Shaping a nanobody to the surface of ribonuclease VapC

The surface we are looking at belongs to VapC, a bacterial ribonuclease. It is mostly helical, with a short loop at one side, and it mixes hydrophobic side chains with acidic ones. A nanobody covers it using its three CDR loops and some of its framework.

Here is the target: MRYVLDSSAIIAYLWDERGAAVTDSLLSDRSLQCYAHAINICEVYYHLLRHSSEEDAEAVLTALLEAGLLLRSDMDTGMWKQAARFKSLGRIALADCFCLALAKRLDATVVTADRHEFEPLVAQGDAQPILFIR

And here is the starting nanobody: EVQLVESGGGLVQPGGSLRLSCAASGGSSSVRMMGWFRQAPGKEREFVAAIFMSSGGAAYADSVKGRFTISADNSKNTAYLQMNSLKPEDTAVYYCAKLGGPDNDDWGQGTLVTVSS

Folding the sequences together gives this model.
């Protein structure tokens, strides 16, 4: 089973916010494949820089990848055009549109803490399945 | 507020081994990730190792890779650093930290590791 985590799902895990246990269960299950787009990791990294040092941010990122989070940096023409199509549909942050585009490419479920942003897309039926951690 | 207590430091000969422990207590949230940093006299604090407490995923600084092993007992909120093949360059005060979340800039008093003949 394949999952694509947005930054909110990862931050919720790291900050032990409501829903963190859902993300923890996905990252801890070695039979699952958890991906994140580099754009969403950029958001996690900047969040860590804001709250700690760059050394700490580097340590957290390295540990996430060593724990099995699969980093994708897809930015070919097909990828960013698909992200643009998602962006055109509503008030979704651009970074989350890359999360959606990657999930579509991988036939994966999106994992997010941001229900308000993603829920309208469920009604449209064009996006991959979405797992709301809270 | 989470309290972190480091222990296990001491004097050891080159080539020897030492095991550090870091126990987390207090606070209102789970400790998801713990790490070790070290600071030698006159040098800046540097990353040593980190571990995700539930999954066991671990990361290491290049200078210790292959010699140090970090592990966790999630039921006790405790991380361990097994240090093998110790070198004089490993001499430092070793600090444990909760990684991620707010307020991870405060360090405890640390535990001194001295590698010397």
């Amino acid at each position: 089973m394949r999952y694509v985590l947005d930054s909110s799902a990862i931050i919720a895990y790291l900050w032990d916010e409501r829903g963190a246990a859902v993300t923890d269960s996905l990252l801890s299950d070695r039979s699952l494949q958890c991906y994140a787009h580099a754009i969403n990791i950029c958001e996690v990294y900047y969040h860590l820089l804001r709250h700690s040092s760059e050394e700490d941010a580097e340590a957290v990122l390295t540990a996430l990848l060593e724990a099995g989070l699969l980093l994708r940096s897809d930015m070919d023409t097909g990828m960013w055009k698909q992200a643009a199509r998602f962006k055109s549909l509503g008030r979704i942050a651009l970074a989350d549109c890359f999360c959606l585009a990657l999930a579509k490419r991988l036939d994966a479920t999106v994992v997010t803490a941001d229900r308000h942003e993603f829920e309208p897309l469920v009604a449209q039926g064009d996006a991959q399945p979405i797992l709301f951690i809270r | 507020e989470v309290q972190l207590v480091e222990s296990g430091g001491g004097l050891v000969q080159p080539g020897g081994s030492l095991r550090l422990s870091c126990a987390a207590s207090g606070g209102s949230s789970s400790v998801r990730m713990m790490g070790w940093f070290r600071q030698a006299p006159g040098k800046e604090r540097e990353f040593v190792a980190a571990i995700f407490m539930s999954s066991g995923g671990a990361a290491y600084a290049d200078s210790v890779k292959g010699r140090f092993t970090i592990s966790a007992d999630n039921s006790k909120n405790t991380a361990y650093l097994q240090m093998n093949s110790l070198k004089p360059e490993d001499t430092a005060v070793y600090y444990c930290a909760k990684l991620g979340g707010p307020d991870n800039d405060d360090w405890g008093q640390g535990t001194l590791v001295t590698v010397s003949s």

Numbering runs sequentially along each chain and follows no antibody scheme. Every structure and every verdict on binding comes from computation, and none has been tested by experiment.

At the outset, the binder's CDR1 lies by the target's Asp16, its CDR2 spreads from the target's Asp24 to Ala67, and its CDR3 meets the target's Leu14 and Trp15. Each candidate adds mutations to the best design so far, which we call the incumbent.

We begin with G100A, in CDR3, and its predicted binding is stronger than that of the starting design. The glycine only grazes the target's Leu14, Leu48 and Val60, whereas alanine rests against Leu14. A methyl group plausibly fills a little hydrophobic space. This becomes the incumbent.

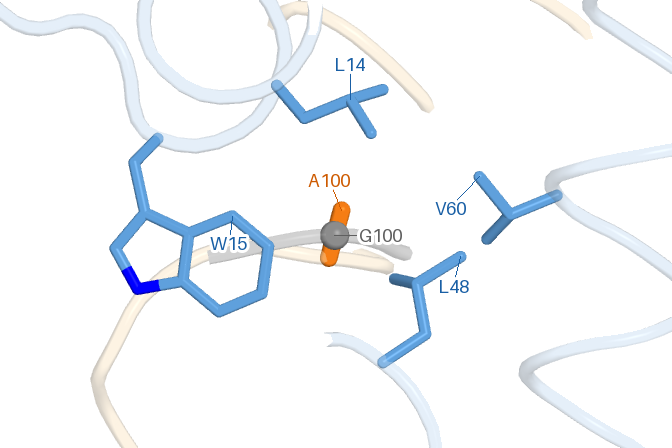
G100A beside the target's Leu14, Trp15, Leu48 and Val60, with the old side chain gray, the new one orange and target residues blue. Dashes in these pictures mark polar contacts in a single prediction; the text follows the consensus of the predictions, so the two can differ.

The candidate bearing S54E, in CDR2, is predicted to stick far worse than the incumbent. Serine hydrogen-bonds to the target's Asp24 and Ser28. Glutamate gives up those bonds and brings its negative charge up against Asp24, so repulsion probably compounds the loss. We set it aside.

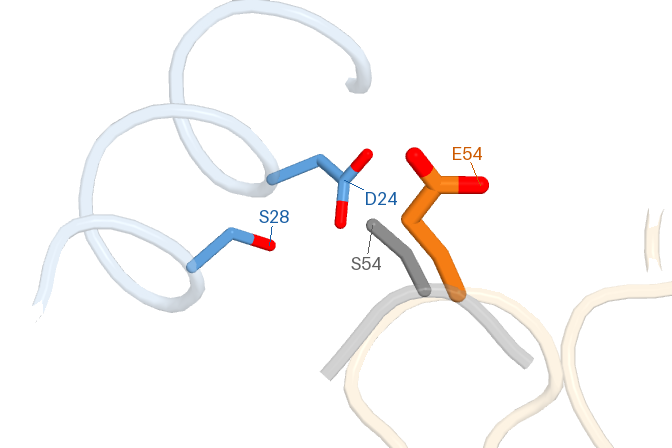
S54E with the target's Asp24 and Ser28.

Introducing S55T and A58K, both in CDR2, strengthens modelled binding. Both old residues merely skim the target. Threonine now leans on the target's Leu27 and Ala67, and Lys58 makes a backbone hydrogen bond to the target's Glu66, although the binder's Ser30 loses its bond to Asp16. We cannot divide the credit, and both mutations go forward.

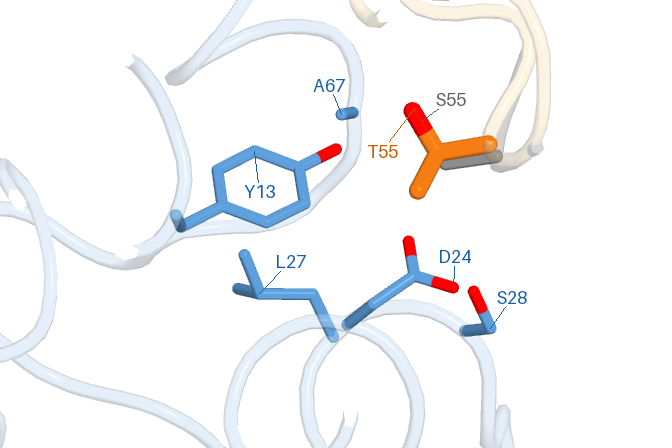
S55T with the target's Tyr13, Asp24, Leu27, Ser28 and Ala67.

The candidate with M33I, S54Y and A100F is expected to bind far less strongly. In CDR1, residue 33 shifts from the target's Val60 to Leu14. Tyr54 loses the hydrogen bond to the target's Asp24. Phe100 reaches the target's Trp15 and Leu48, but the binder's Pro102 comes off Trp15 and its Arg32 lets go of the Tyr13 backbone. The large rings may displace useful contacts, though no single mutation can be blamed. The incumbent stays.

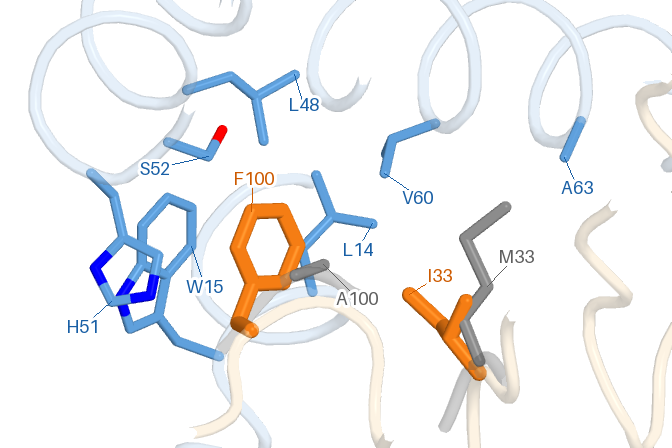
A100F and M33I among the target's Leu14, Trp15, Leu48, His51, Val60 and Ala63.

Carrying S28T, in CDR1, the modelled complex appears about as stable as the incumbent. Neither residue holds a lasting contact with the target, so the extra methyl has little to act on. The binder's Thr55 picks up the target's own Ser28, to no evident benefit, and we keep the incumbent.

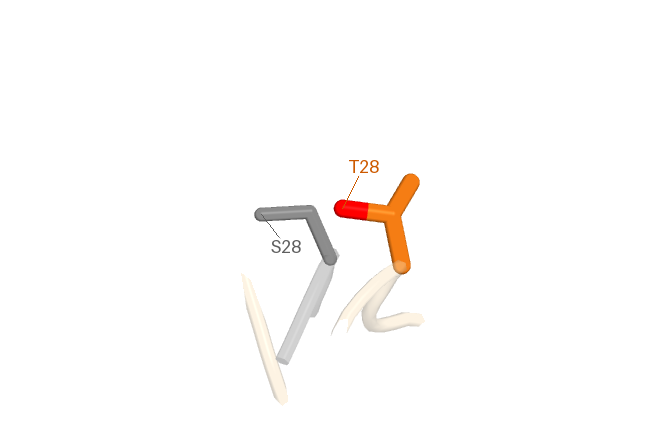
S28T, with no target residue close enough to draw.

Next come S30Q and G57F, and here predicted binding is far weaker. In the incumbent, Ser30 brushes the target's Asp16, and Gly57, in CDR2, lies just over the target's Ala63, Glu66 and Ala67. The candidate cannot be placed reliably, so we have no new contacts to read. A ring may not fit against that helix, but this is an inference, and we drop the pair.

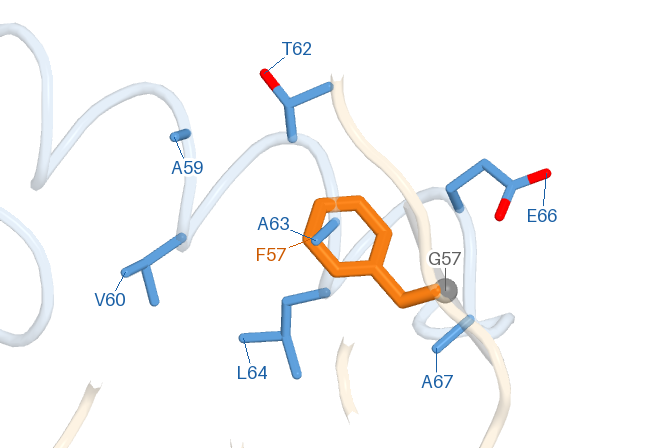
G57F laid onto the incumbent's pose, near the target's Ala63, Glu66 and Ala67.

With F52M, in CDR2, the binder is predicted to hold on about as well as the incumbent. Phenylalanine sits among the target's Tyr13, Leu14, Ala63 and Leu64. Methionine keeps most of that patch, trading Leu14 for Ala67. Apparently a flexible hydrophobic chain can stand in for the ring, but with nothing gained, phenylalanine stays.

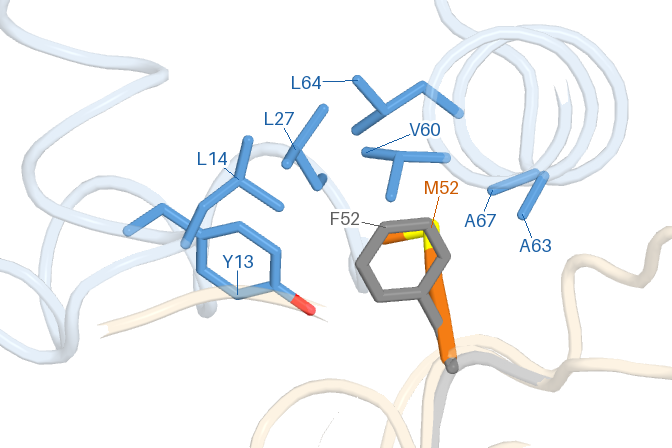
F52M among the target's Tyr13, Leu14, Ala63, Leu64 and Ala67.

Combining S54M with the CDR3 mutations L99R and G101R greatly weakens computed binding, and no trustworthy arrangement emerges. The incumbent's Ser54 bonds to the target's Asp24, its Leu99 touches Val60, and its Gly101 skims Leu14 and Trp15. Removing that bond could hurt, as could putting bulky charges by hydrophobic surface. None of these is kept.

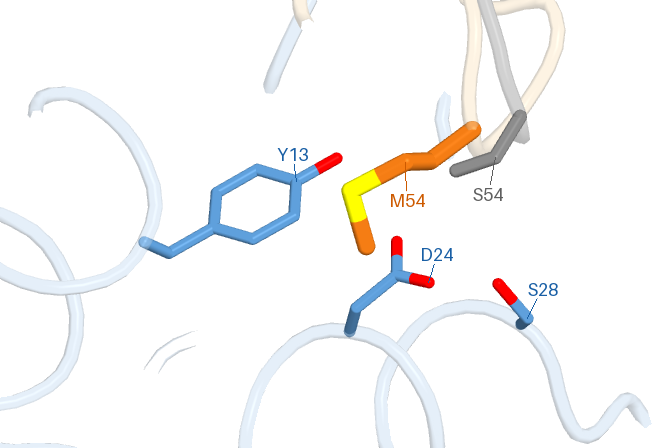
S54M laid onto the incumbent's pose, with the target's Tyr13, Asp24 and Ser28.

The candidate with F52Y and L99N is also expected to bind far less strongly, and its position on the target is uncertain. Both mutations add polarity where the incumbent makes hydrophobic contact, Phe52 with the patch around the target's Leu64 and Leu99 with the target's Val60. That may be the cost, and the incumbent stands.

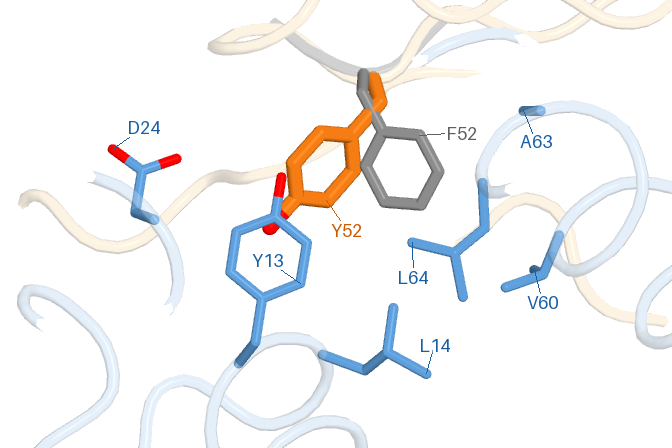
F52Y laid onto the incumbent's pose, among the target's Tyr13, Leu14, Val60, Ala63 and Leu64.

Carrying S29R and S30R in CDR1 and M53L in CDR2, the complex is predicted to be more stable. The serines hardly reach the target's Asp16. Now Arg29 lies against it and hydrogen-bonds to the target's Trp15 backbone, while Arg30 makes a backbone bond to Asp16. Residue 53 has no steady contact before or after. Positive charge plausibly suits this acidic loop, although no mutation is tested alone. All three enter the incumbent.

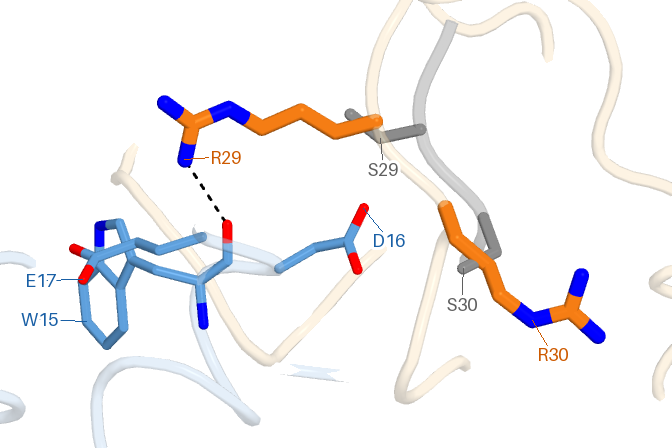
S29R and S30R beside the target's Trp15, Asp16 and Glu17.

Now we assess S54F, whose predicted binding is far weaker than the incumbent's. Serine's hydrogen bonds to the target's Asp24 and Ser28 are beyond a phenyl ring, and the model finds no convincing placement. Glutamate, tyrosine and methionine here also come with large losses, suggesting a need for something small and polar. Serine stays.

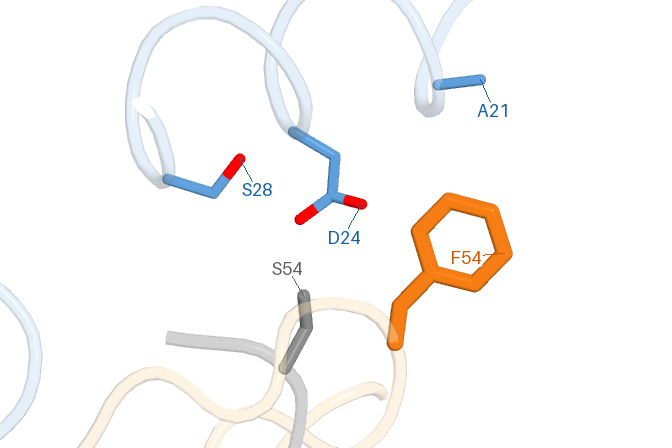
S54F with the target's Ala21, Asp24 and Ser28.

The binder bearing R30Y and K58V is predicted to stick worse. Tyr30 preserves the backbone bond to the target's Asp16, but Val58 only touches the target's Glu66, without lysine's bond, and the binder's Arg29 slips off Asp16. Each mutation also removes a positive charge near an acid, which may contribute. We keep neither.

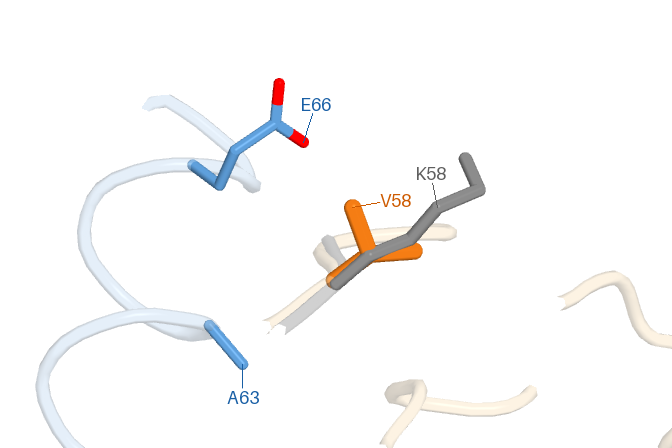
K58V with the target's Ala63 and Glu66.

Making G101A and P102N in CDR3 sharply weakens modelled binding and leaves the placement unresolved. In the incumbent, glycine passes lightly over the target's Leu14 and Trp15, and proline rests on Trp15. Both residues have unusual backbone preferences, so replacing them may disturb the loop's shape. The incumbent remains.

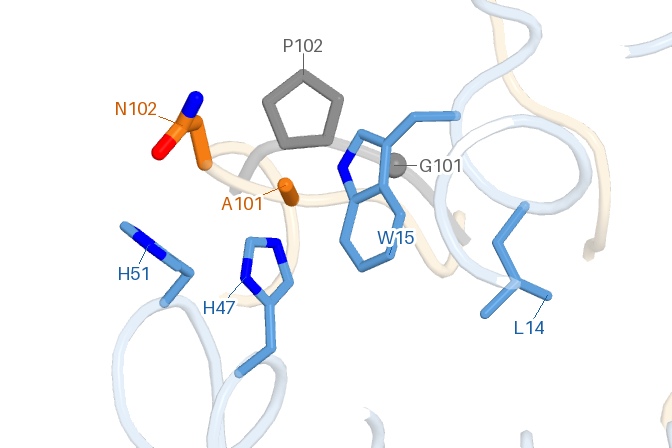
G101A and P102N near the target's Leu14, Trp15, His47 and His51.

The N104G candidate, again in CDR3, is expected to bind more strongly. Asparagine has no stable partner, while glycine forms a hydrogen bond to the target's His51, backbone to backbone. Its flexibility presumably lets the loop approach. Elsewhere, the binder's Arg32 bonds to the target's Tyr13 backbone and touches Leu14, while framework Phe47 releases the target's Glu55. This is our new incumbent.

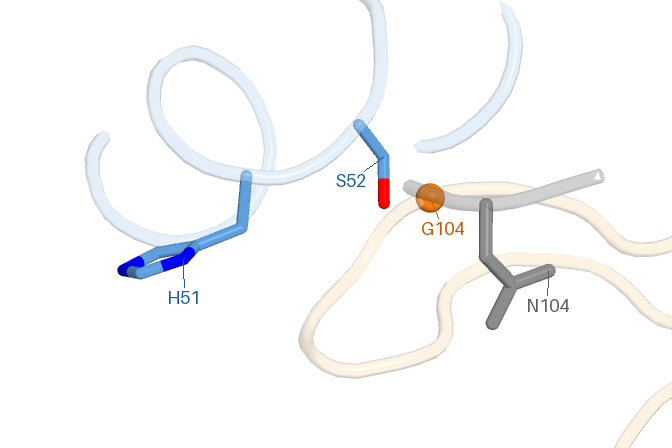
N104G by the target's His51 and Ser52, with the old binder laid onto the new pose.

Carrying A50V, in CDR2, the modelled complex appears far less stable. Valine presses on the target's Ala59, which the smaller alanine only grazes. The framework gains contacts, but the binder's Arg32 loses its hold on the target's Tyr13 backbone and Leu14, and its Met33 leaves the target's Ala59. The added bulk may tilt the binder, and we retain alanine.

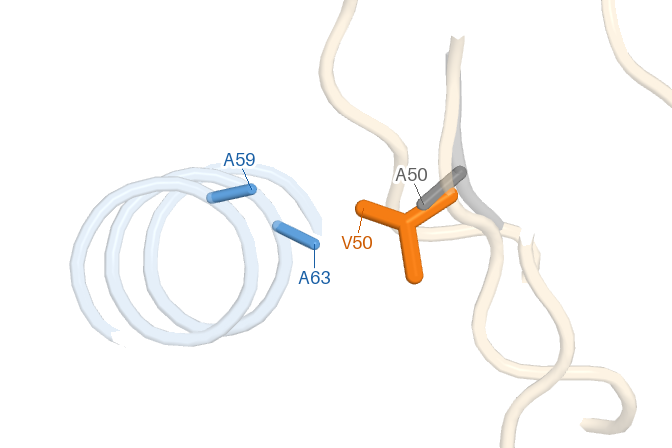
A50V facing the target's Ala59 and Ala63.

For G57S, predicted binding is weaker than the incumbent's. Serine makes fuller contact than glycine with the target's Ala63, Glu66 and Ala67, so the contacts alone do not explain the loss. Together with the earlier phenylalanine candidate, it hints that this spot has little room for a side chain. Glycine stays.

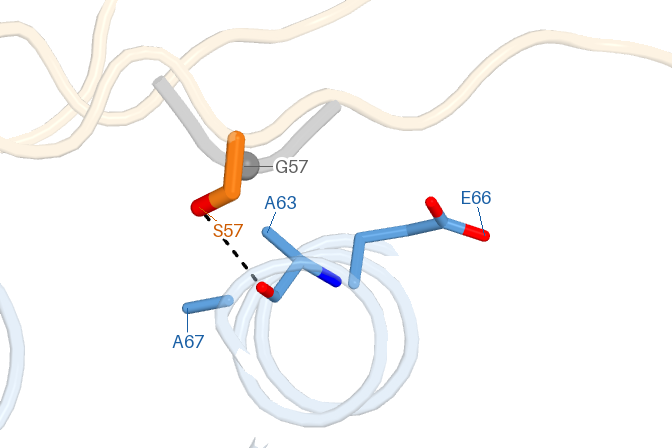
G57S against the target's Ala63, Glu66 and Ala67.

With K58Y and P102I, the binder is predicted to stick about as well as the incumbent. Tyr58 lies against the target's Glu66 and hydrogen-bonds to it, replacing lysine's backbone bond. Ile102 keeps proline's contact with the target's Trp15 and its backbone bond to His51. Similar jobs seem to get done, and the incumbent is unchanged.

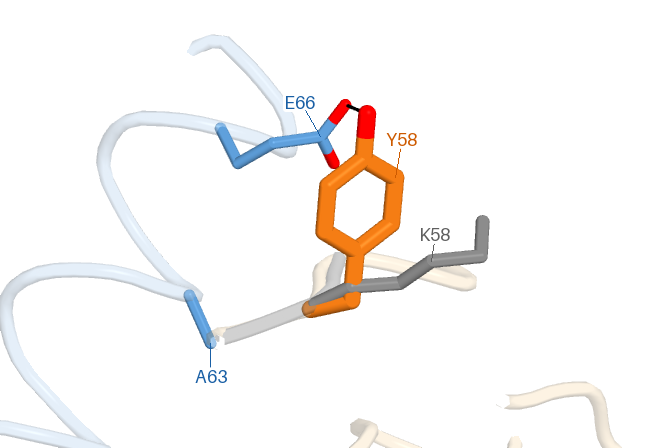
K58Y with the target's Ala63 and Glu66.

F52Y, this time on its own, greatly weakens predicted binding. Tyrosine retains most of phenylalanine's contacts and hydrogen-bonds to the target's Val60 backbone, while the binder's Arg32 loses touch with the target's Leu14. Since methionine is tolerated here, the likely trouble is burying a hydroxyl in a hydrophobic patch. We keep phenylalanine.

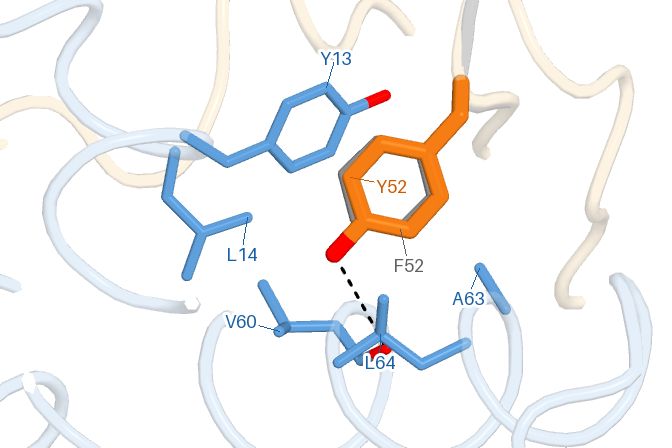
F52Y among the target's Tyr13, Leu14, Val60, Ala63 and Leu64.

The best design overall is therefore the N104G candidate, which also carries S29R, S30R, M53L, S55T, A58K and G100A. Its interface is modelled with confidence, and its predicted binding is far better than at the start.

Here is its sequence: EVQLVESGGGLVQPGGSLRLSCAASGGSRRVRMMGWFRQAPGKEREFVAAIFLSTGGKAYADSVKGRFTISADNSKNTAYLQMNSLKPEDTAVYYCAKLAGPDGDDWGQGTLVTVSS

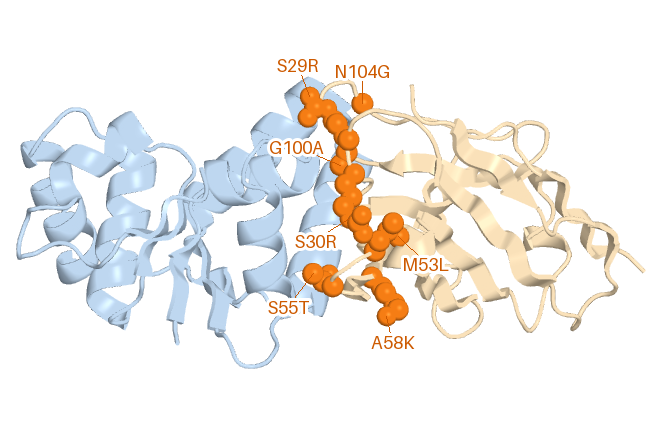
The whole final complex, with the target pale blue, the binder pale orange and side chains that differ from the start as orange spheres.

So what does this target want? The predictions favor a hydrophobic center, with phenylalanine or methionine at binder position 52 against the target's Tyr13, Ala63 and Leu64, and the binder's Met33 nearby on Val60. Next to it they favor serine at 54, bonding to the target's Asp24, threonine at 55 against Leu27, and a residue at 58, lysine or tyrosine, that bonds to Glu66. In CDR1 they favor arginines around the target's Asp16, with the binder's Arg32 forming salt bridges to both Asp16 and Asp24.

In CDR3, the models prefer the small Ala100, Gly101 and Gly104, whose backbones bond to the target around Trp15, His51, Ser52 and Asp56, with proline or isoleucine at 102 resting on Trp15. They argue against an acid or a large side chain at 54, a hydroxyl on the ring at 52, and added bulk at 50 or 57, even when the change brings new contacts.